Engineer: A loop tryptophan stands out at this site on the YbhB/YbcL family Raf kinase inhibitor-like protein, among prolines, charged residues and a second tryptophan.

The target is: MKLTSPAFAHNGAVPSEFTCDSSDVSPPLTISDVPSNAKSLVLIMDDPDAPVGTWDHWIVFNIPPSAKEIAKGTEPKGTAGKNSWGRTGYGGPCPPSGTHRYFFKLYALDTQLNLPEGSAKKDLLVSPSHEVLKNFVPKSKIGVRQLKDQSDA

The starting minibinder is: GVKDKVEWNYEIIEKKDGKSKSVLGILDVIIKEDLTDEDYKEVEKNAKDFAKMIRKRSIADDKRFKKADWTFTIKYGKNNIIATLSVEVN

Predicted starting complex, target first:
């Protein structure tokens, strides 16, 4: 399974359009080679470099395994999860200083998750699931960096 | 590291007067294990960065926060007891 973006490369700089410094819209994403036995996908974007621990920016679960394209500024079909700001929907990179890494992680599950809208990542991780593809082990990811301090140098 | 020894919460309190906006950010640090002096220094460093993150996110969501006067306070708690220590972060 592959997760890519036409707007940025793995380990590349994320364009400001997708960050809190500008429009703060979700980036376009492309999904390919989804395992044929997948029943749902989970998309999690997080920041492991946040000062207080890993910070979740975007959570969508029960995405159809047929999903191929996520257009800029849209959310995939599925159920919106609650991010670390306490809300659903995309919140872009917003590092206070320095360079932070952000990861768009895609998981293939062998089941649907019986969880309501607004469920947090911790609720997804404890949800029972039988999976051939290992539950909540990312099958593909894009790491990007927000380079905030370059404009201040 | 100290990240495993503490849990963070936050709250924002806006001043309710007119066009001049003041914002108090409260950074709640729940201590799960005894902290060393070095751990407290790291908490304060992380608190400064967390305060900047909260302010920046708030401005992105509502541009009126850009003109607000921000003050941040760290509150330490352990086993349902919270001791208040003010730290200025700008």
């Amino acid at each position: 399974m592959k997760l890519t973006s036409p707007a940025f490369a793995h380990n590349g700089a994320v364009p400001s359009e997708f960050t809190c410094d500008s429009s703060d819209v979700s980036p376009p994403l492309t999904i390919s080679d989804v395992p044929s036995n997948a029943k749902s996908l989970v998309l999690i974007m997080d920041d492991p470099d946040a000062p207080v621990g890993t910070w979740d920016h975007w959570i969508v679960f029960n995405i159809p395994p047929s999903a191929k394209e996520i257009a800029k500024g849209t959310e995939p079909k599925g159920t919106a999860g609650k991010n670390s700001w306490g809300r659903t929907g995309y919140g872009g990179p917003c590092p206070p200083s320095g360079t932070h890494r952000y990861f768009f992680k895609l998981y293939a599950l062998d089941t649907q998750l019986n969880l309501p809208e607004g469920s947090a990542k911790k609720d997804l991780l404890v949800s029972p699931s039988h999976e051939v593809l290992k539950n909540f082990v990312p099958k593909s990811k894009i790491g990007v960096r927000q380079l905030k301090d370059q404009s201040d140098a | 590291g100290v990240k495993d020894k503490v849990e963070w919460n936050y709250e924002i309190i806006e001043k309710k007067d007119g066009k001049s906006k003041s914002v108090l950010g409260i950074l709640d640090v729940i201590i799960k294990e005894d902290l060393t002096d070095e751990d407290y220094k790291e908490v304060e460093k992380n608190a400064k960065d967390f305060a900047k993150m909260i302010r920046k996110r708030s401005i992105a969501d509502d541009k009126r926060f850009k003109k607000a006067d921000w003050t941040f306070t760290i509150k330490y708690g352990k086993n349902n007891i919270i001791a208040t220590l003010s730290v200025e972060v700008n």

How are its variants judged?

Analyst: Every structure and every effect on binding comes from a computed model of the interface, with nothing measured. Each replacement is compared with the baseline, the best design so far.

Engineer: The first round is K56R. In the binder's helix, Lys56 forms a salt bridge with target Asp21, hydrogen-bonds to the Pro95 backbone and rests against Cys20 and Cys94. What happens?

Analyst: The modelled interface improves, and K56R enters the baseline. Arg56 keeps the salt bridge and hydrogen bond, though not the cysteine contacts in this model. Its broad guanidinium group may serve both polar partners more easily.

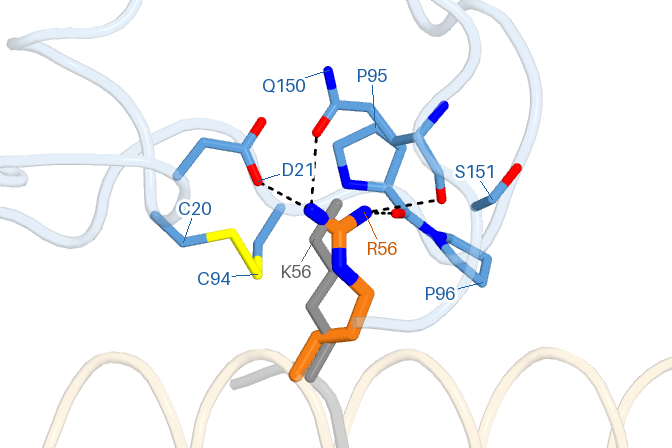
K56R, with the old side chain gray, the new one orange and target residues blue, including Cys20, Asp21, Cys94 and Pro95. Dashes in these pictures mark polar contacts in a single prediction; the text follows the consensus of the predictions, so the two can differ.

Engineer: What about F50I? Phe50, in the same helix, lies against target Val52 and Trp55.

Analyst: It is a far poorer predicted binder, with no reliable placement on the target. Isoleucine is hydrophobic, but probably too short and branched to cover this patch.

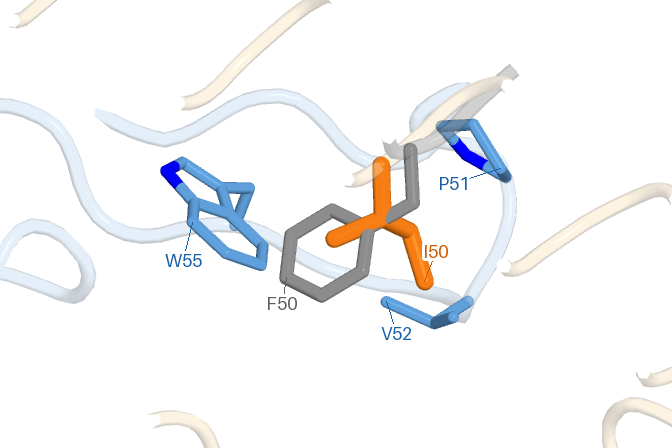
F50I beside target Pro51, Val52 and Trp55.

Engineer: K3G changes a binder loop, where Lys3 hydrogen-bonds to the backbone of target Ala50. How does it fare?

Analyst: It comes out about level in the prediction, so Lys3 stays. Glycine makes no consistent target contact, suggesting that the hydrogen bond contributes little.

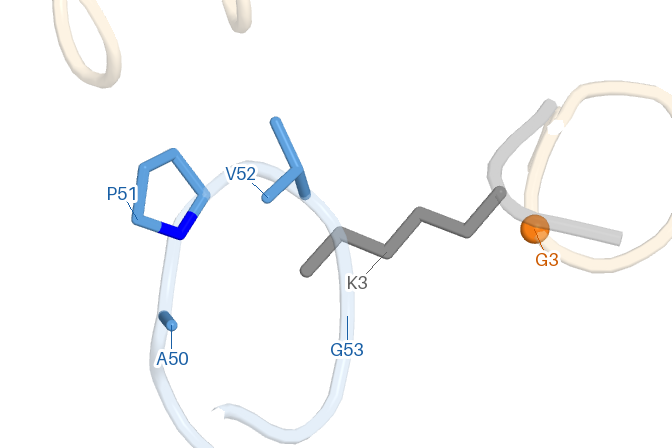
K3G near target Ala50 and Val52.

Engineer: And A60L, where the helix's Ala60 touches target Cys20?

Analyst: That variant is expected to be a weaker binder. Leu60 touches target Asp24 as well as Cys20, and a bulky nonpolar group may be unwelcome beside that carboxylate.

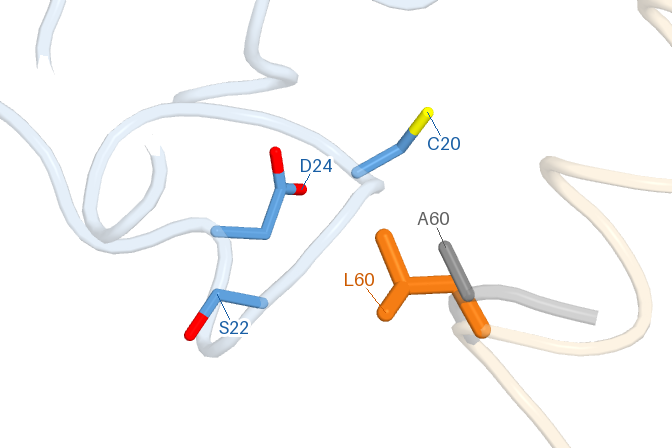
A60L with target Cys20, Ser22 and Asp24.

Engineer: F50M puts methionine where the binder's phenyl ring meets target Val52 and Trp55. What is the result?

Analyst: It comes out behind in the prediction. Met50 still reaches both residues, but a flexible chain probably fits them less snugly than a flat ring.

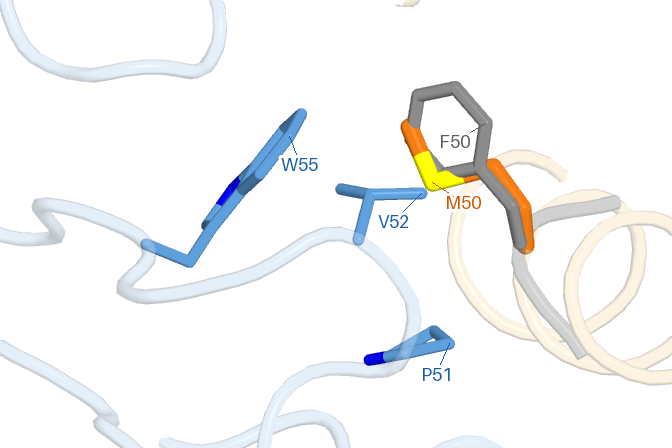
F50M among target Pro51, Val52 and Trp55.

Engineer: Next is M53F. Met53 extends from the helix to target Trp55, Trp85 and Pro96.

Analyst: The modelled interface deteriorates. Phe53 keeps those partners and adds Cys94, while binder Lys52 loses target Pro96. A rigid ring may adapt to this space less well than methionine.

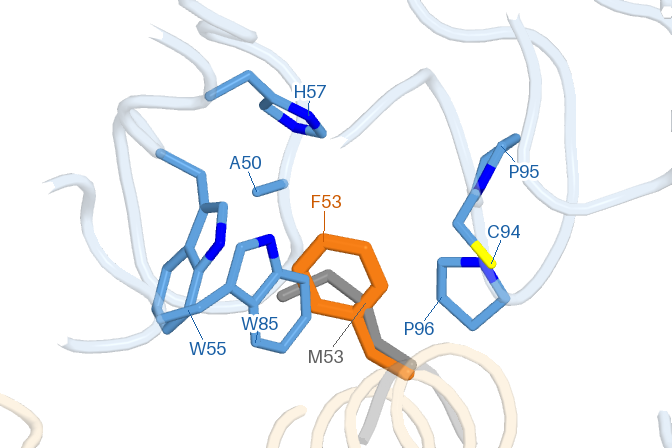
M53F with target Trp55, Trp85, Cys94 and Pro96.

Engineer: How does F50R do, with arginine taking Phe50's place against target Val52 and Trp55?

Analyst: It is expected to be a much weaker binder, and no dependable bound arrangement emerges. Burying a charge against nonpolar side chains is likely costly. Phe50 stays, ahead of all three alternatives.

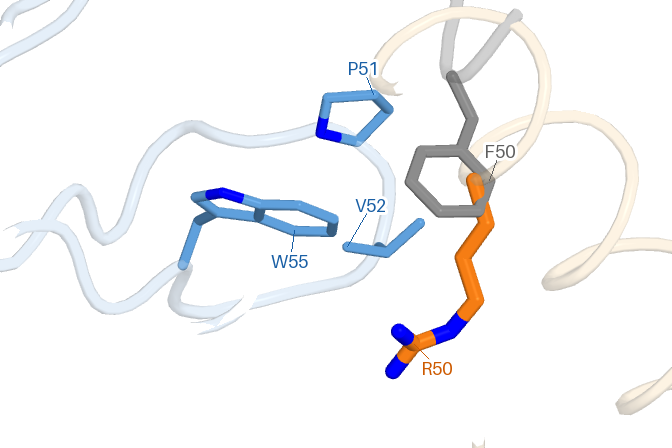
F50R next to target Pro51, Val52 and Trp55.

Engineer: K3M replaces the binder's loop lysine that bonds to the target's Ala50 backbone. What follows?

Analyst: This is a better predicted binder, and K3M joins K56R in the baseline. Met3 lies against target Val52. Since glycine made little difference, the gain probably comes from adding nonpolar contact rather than removing the charge.

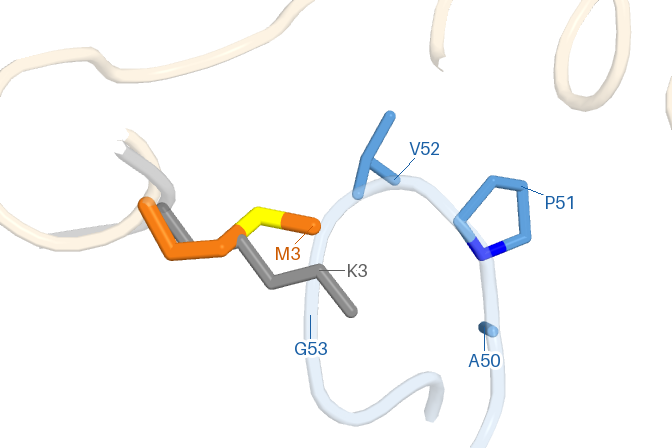
K3M alongside target Ala50, Pro51 and Val52.

Engineer: What about M53W? In this baseline, binder Met53 touches target Pro51, Trp55, Trp85 and Pro96.

Analyst: It is a poorer predicted binder. Trp53 gains target Ala50 and Pro95 but loses Trp85, and binder Tyr10 shifts from Trp85 to target Val52 and Ser84. Both aromatic replacements suggest that a slim, flexible side chain fits better here.

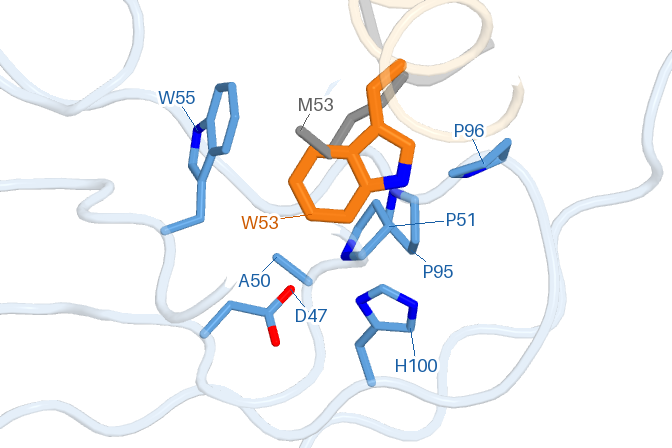
M53W amid target Ala50, Pro51, Trp55, Pro95 and Pro96.

Engineer: Then R57V. The helix's Arg57 pairs with target Asp24, rests on Trp85 and hydrogen-bonds to the Gly92 backbone, close to the like charge of Arg87.

Analyst: The modelled interface deteriorates sharply. Val57 touches target Trp85 and Cys94, and binder Met53 loses target Pro51. Nonpolar contact apparently cannot make up for the missing salt bridge and hydrogen bond.

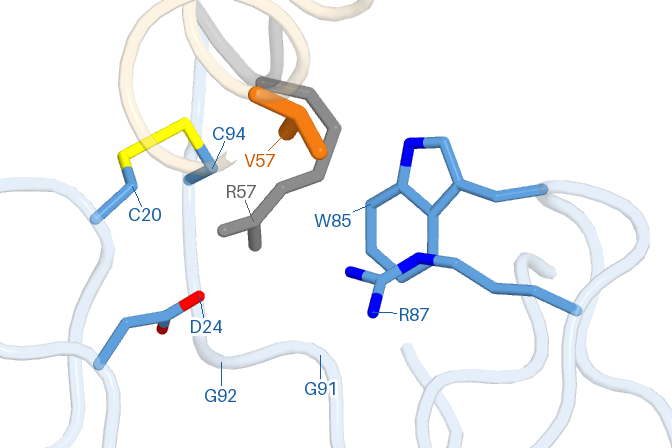
R57V with target Asp24, Trp85, Gly92 and Cys94.

Engineer: D49E lengthens an acidic side chain on the helix, where Asp49 touches target Pro51 and Pro96. How does that compare?

Analyst: It comes out ahead in the prediction, so D49E is carried forward. Glu49 keeps both proline contacts and hydrogen-bonds to target Ser97, plausibly thanks to its extra reach. Other shifts may contribute: binder Tyr10 trades target Trp85 for Val52 and a hydrogen bond to Ser84, while binder Lys52 leaves target Pro96.

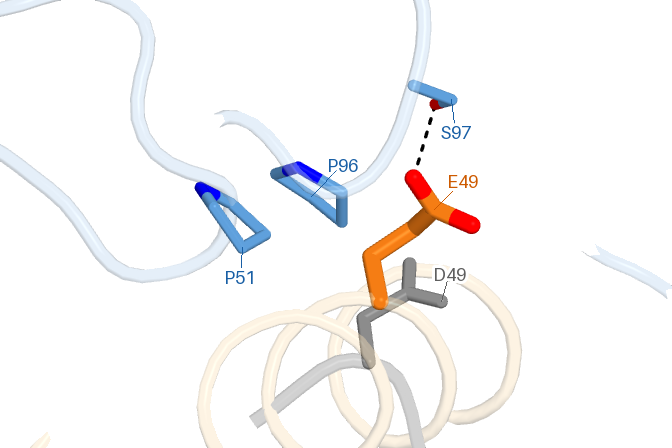
D49E beside target Pro51, Pro96 and Ser97.

Engineer: And R57S? Binder Arg57 now lies along target Gly91 and Cys94 as well as Trp85, still bonding to Asp24 and Gly92.

Analyst: It falls far behind in the prediction. Ser57 hydrogen-bonds to target Trp85 and touches Cys94, while binder Tyr10 loses its new contacts. As with valine, a short neutral side chain leaves Asp24 without this partner, the likely cost.

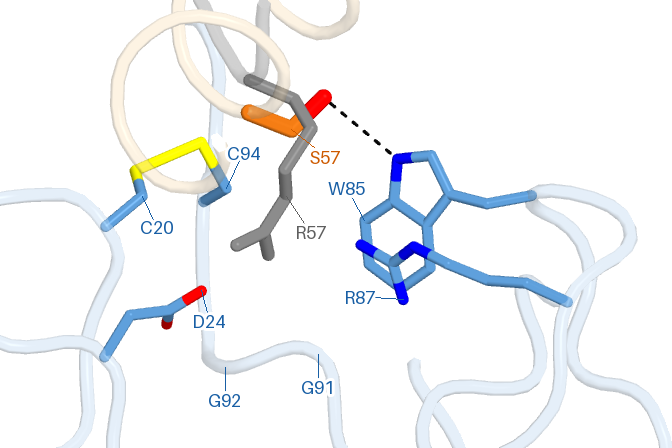
R57S near target Asp24, Trp85 and Cys94.

Engineer: The next round is K52Y, on the helix, where Lys52 currently rests against target Asp149.

Analyst: The variant is expected to be a weaker binder. Tyr52 contacts target Pro96 instead, and binder Tyr10 returns from target Val52 and Ser84 to Trp85. A flexible, positive side chain may better suit the neighborhood of Asp149.

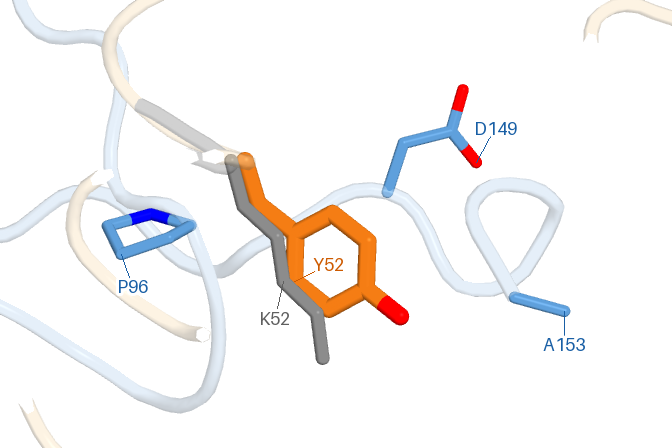
K52Y with target Pro96, Asp149 and Ala153.

Engineer: What does R57H do, putting a ring where the binder's arginine meets target Asp24, Trp85 and the Gly92 loop?

Analyst: The modelled interface deteriorates, though less than with valine or serine. His57 retains only Trp85. Its ring may preserve useful packing, but histidine is shorter and mostly uncharged, and makes no salt bridge here.

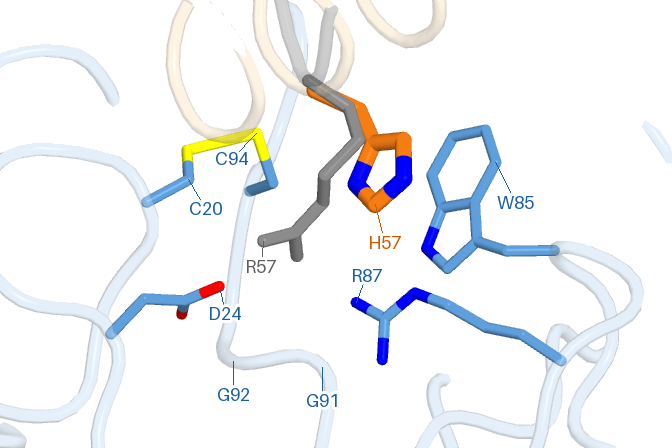
R57H beside target Asp24, Trp85 and Gly92.

Engineer: How about I54M? Ile54, on the helix, only grazes target Trp85.

Analyst: Predicted binding is essentially unchanged, and the baseline keeps Ile54. Met54 settles against Trp85 and binder Arg56 pairs with target Asp152, but binder Arg56 and Arg57 both lose some packing. The gains and losses may cancel.

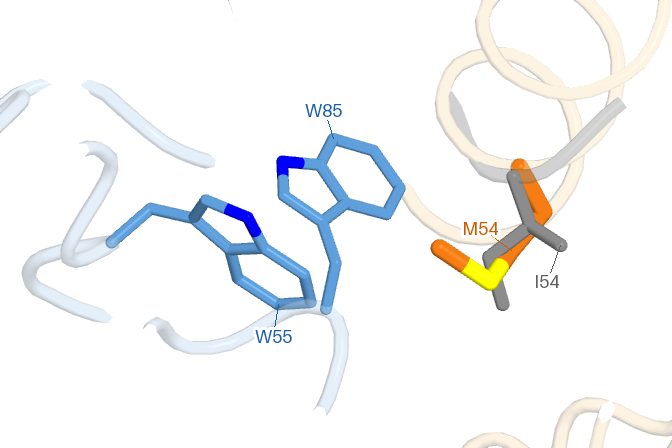
I54M with target Trp55 and Trp85.

Engineer: R57K puts lysine in place of the binder arginine that pairs with target Asp24, bonds to Gly92 and touches Trp85, Gly91 and Cys94. Where does it land?

Analyst: About even in the prediction, so Arg57 remains. Lys57 keeps the Asp24 salt bridge and Trp85 contact, still near target Arg87, and gives up the rest. That points to a long, positive side chain reaching Asp24 as the main requirement.

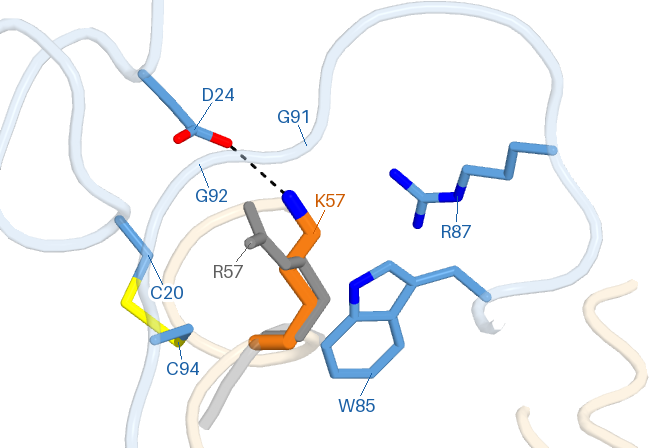
R57K among target Asp24, Trp85 and Arg87.

Engineer: What of K52W, at the binder lysine that touches target Asp149?

Analyst: It is a much poorer predicted binder. Trp52 only brushes target Pro96, and binder Tyr10 loses contact with target Val52 and Trp55, plus its hydrogen bond to Ser84. As with tyrosine, the ring forfeits Asp149 and may disturb how the binder sits.

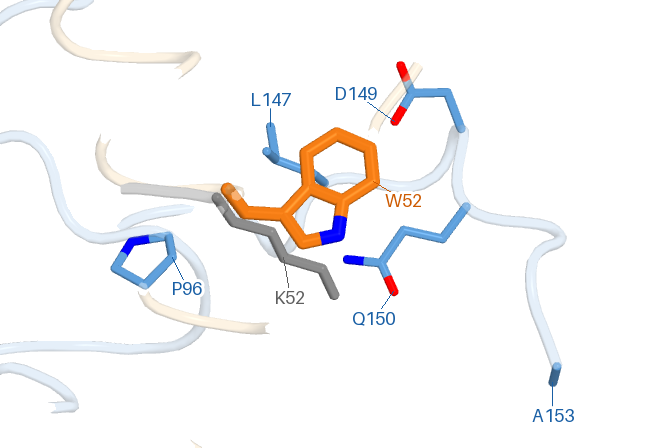
K52W near target Pro96, Leu147 and Asp149.

Engineer: And N46E? The helix's Asn46 touches target Pro51 and hydrogen-bonds to its backbone.

Analyst: The modelled interface is about as good as before, and Asn46 is kept. Glu46 bonds to the backbone of target Val52 instead, apparently an even exchange.

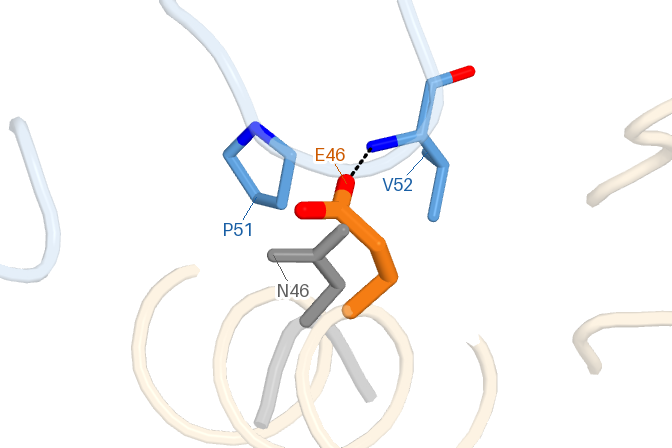
N46E next to target Pro51 and Val52.

Engineer: Which design is best overall?

Analyst: The one carrying K3M, D49E and K56R. It is expected to be a much stronger binder than the start, and its interface is modelled with confidence.

Its sequence is: GVMDKVEWNYEIIEKKDGKSKSVLGILDVIIKEDLTDEDYKEVEKNAKEFAKMIRRRSIADDKRFKKADWTFTIKYGKNNIIATLSVEVN

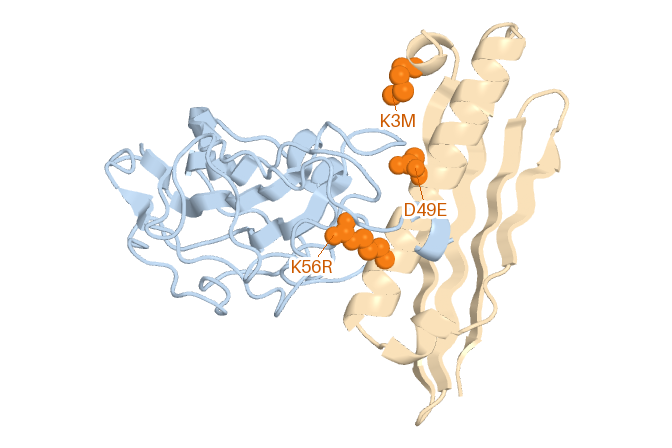
The final complex, with the target pale blue, the binder pale orange and side chains that differ from the start as orange spheres.

Engineer: So what does this target want from a binder?

Analyst: The predictions favor a helix with a nonpolar center: an aromatic Phe50 against target Val52 and Trp55, and a flexible Met53 among target Pro51, Trp55, Trp85 and Pro96. The binder's strands extend that surface through Trp8, Tyr10 and Ile12, which no round varies. Methionine is also favored at binder position 3, although its Val52 contact is absent from the final model, leaving the reason uncertain.

Around that center, they favor long, charged side chains: Arg56 for target Asp21 and the Pro95 backbone, arginine or lysine at 57 for target Asp24, and Glu49 for target Ser97. On the binder, they argue against short neutral residues or histidine at 57, giving up the ring at 50, aromatics at 52 or 53, and leucine's bulk at 60, even where the larger residue touches more of the target.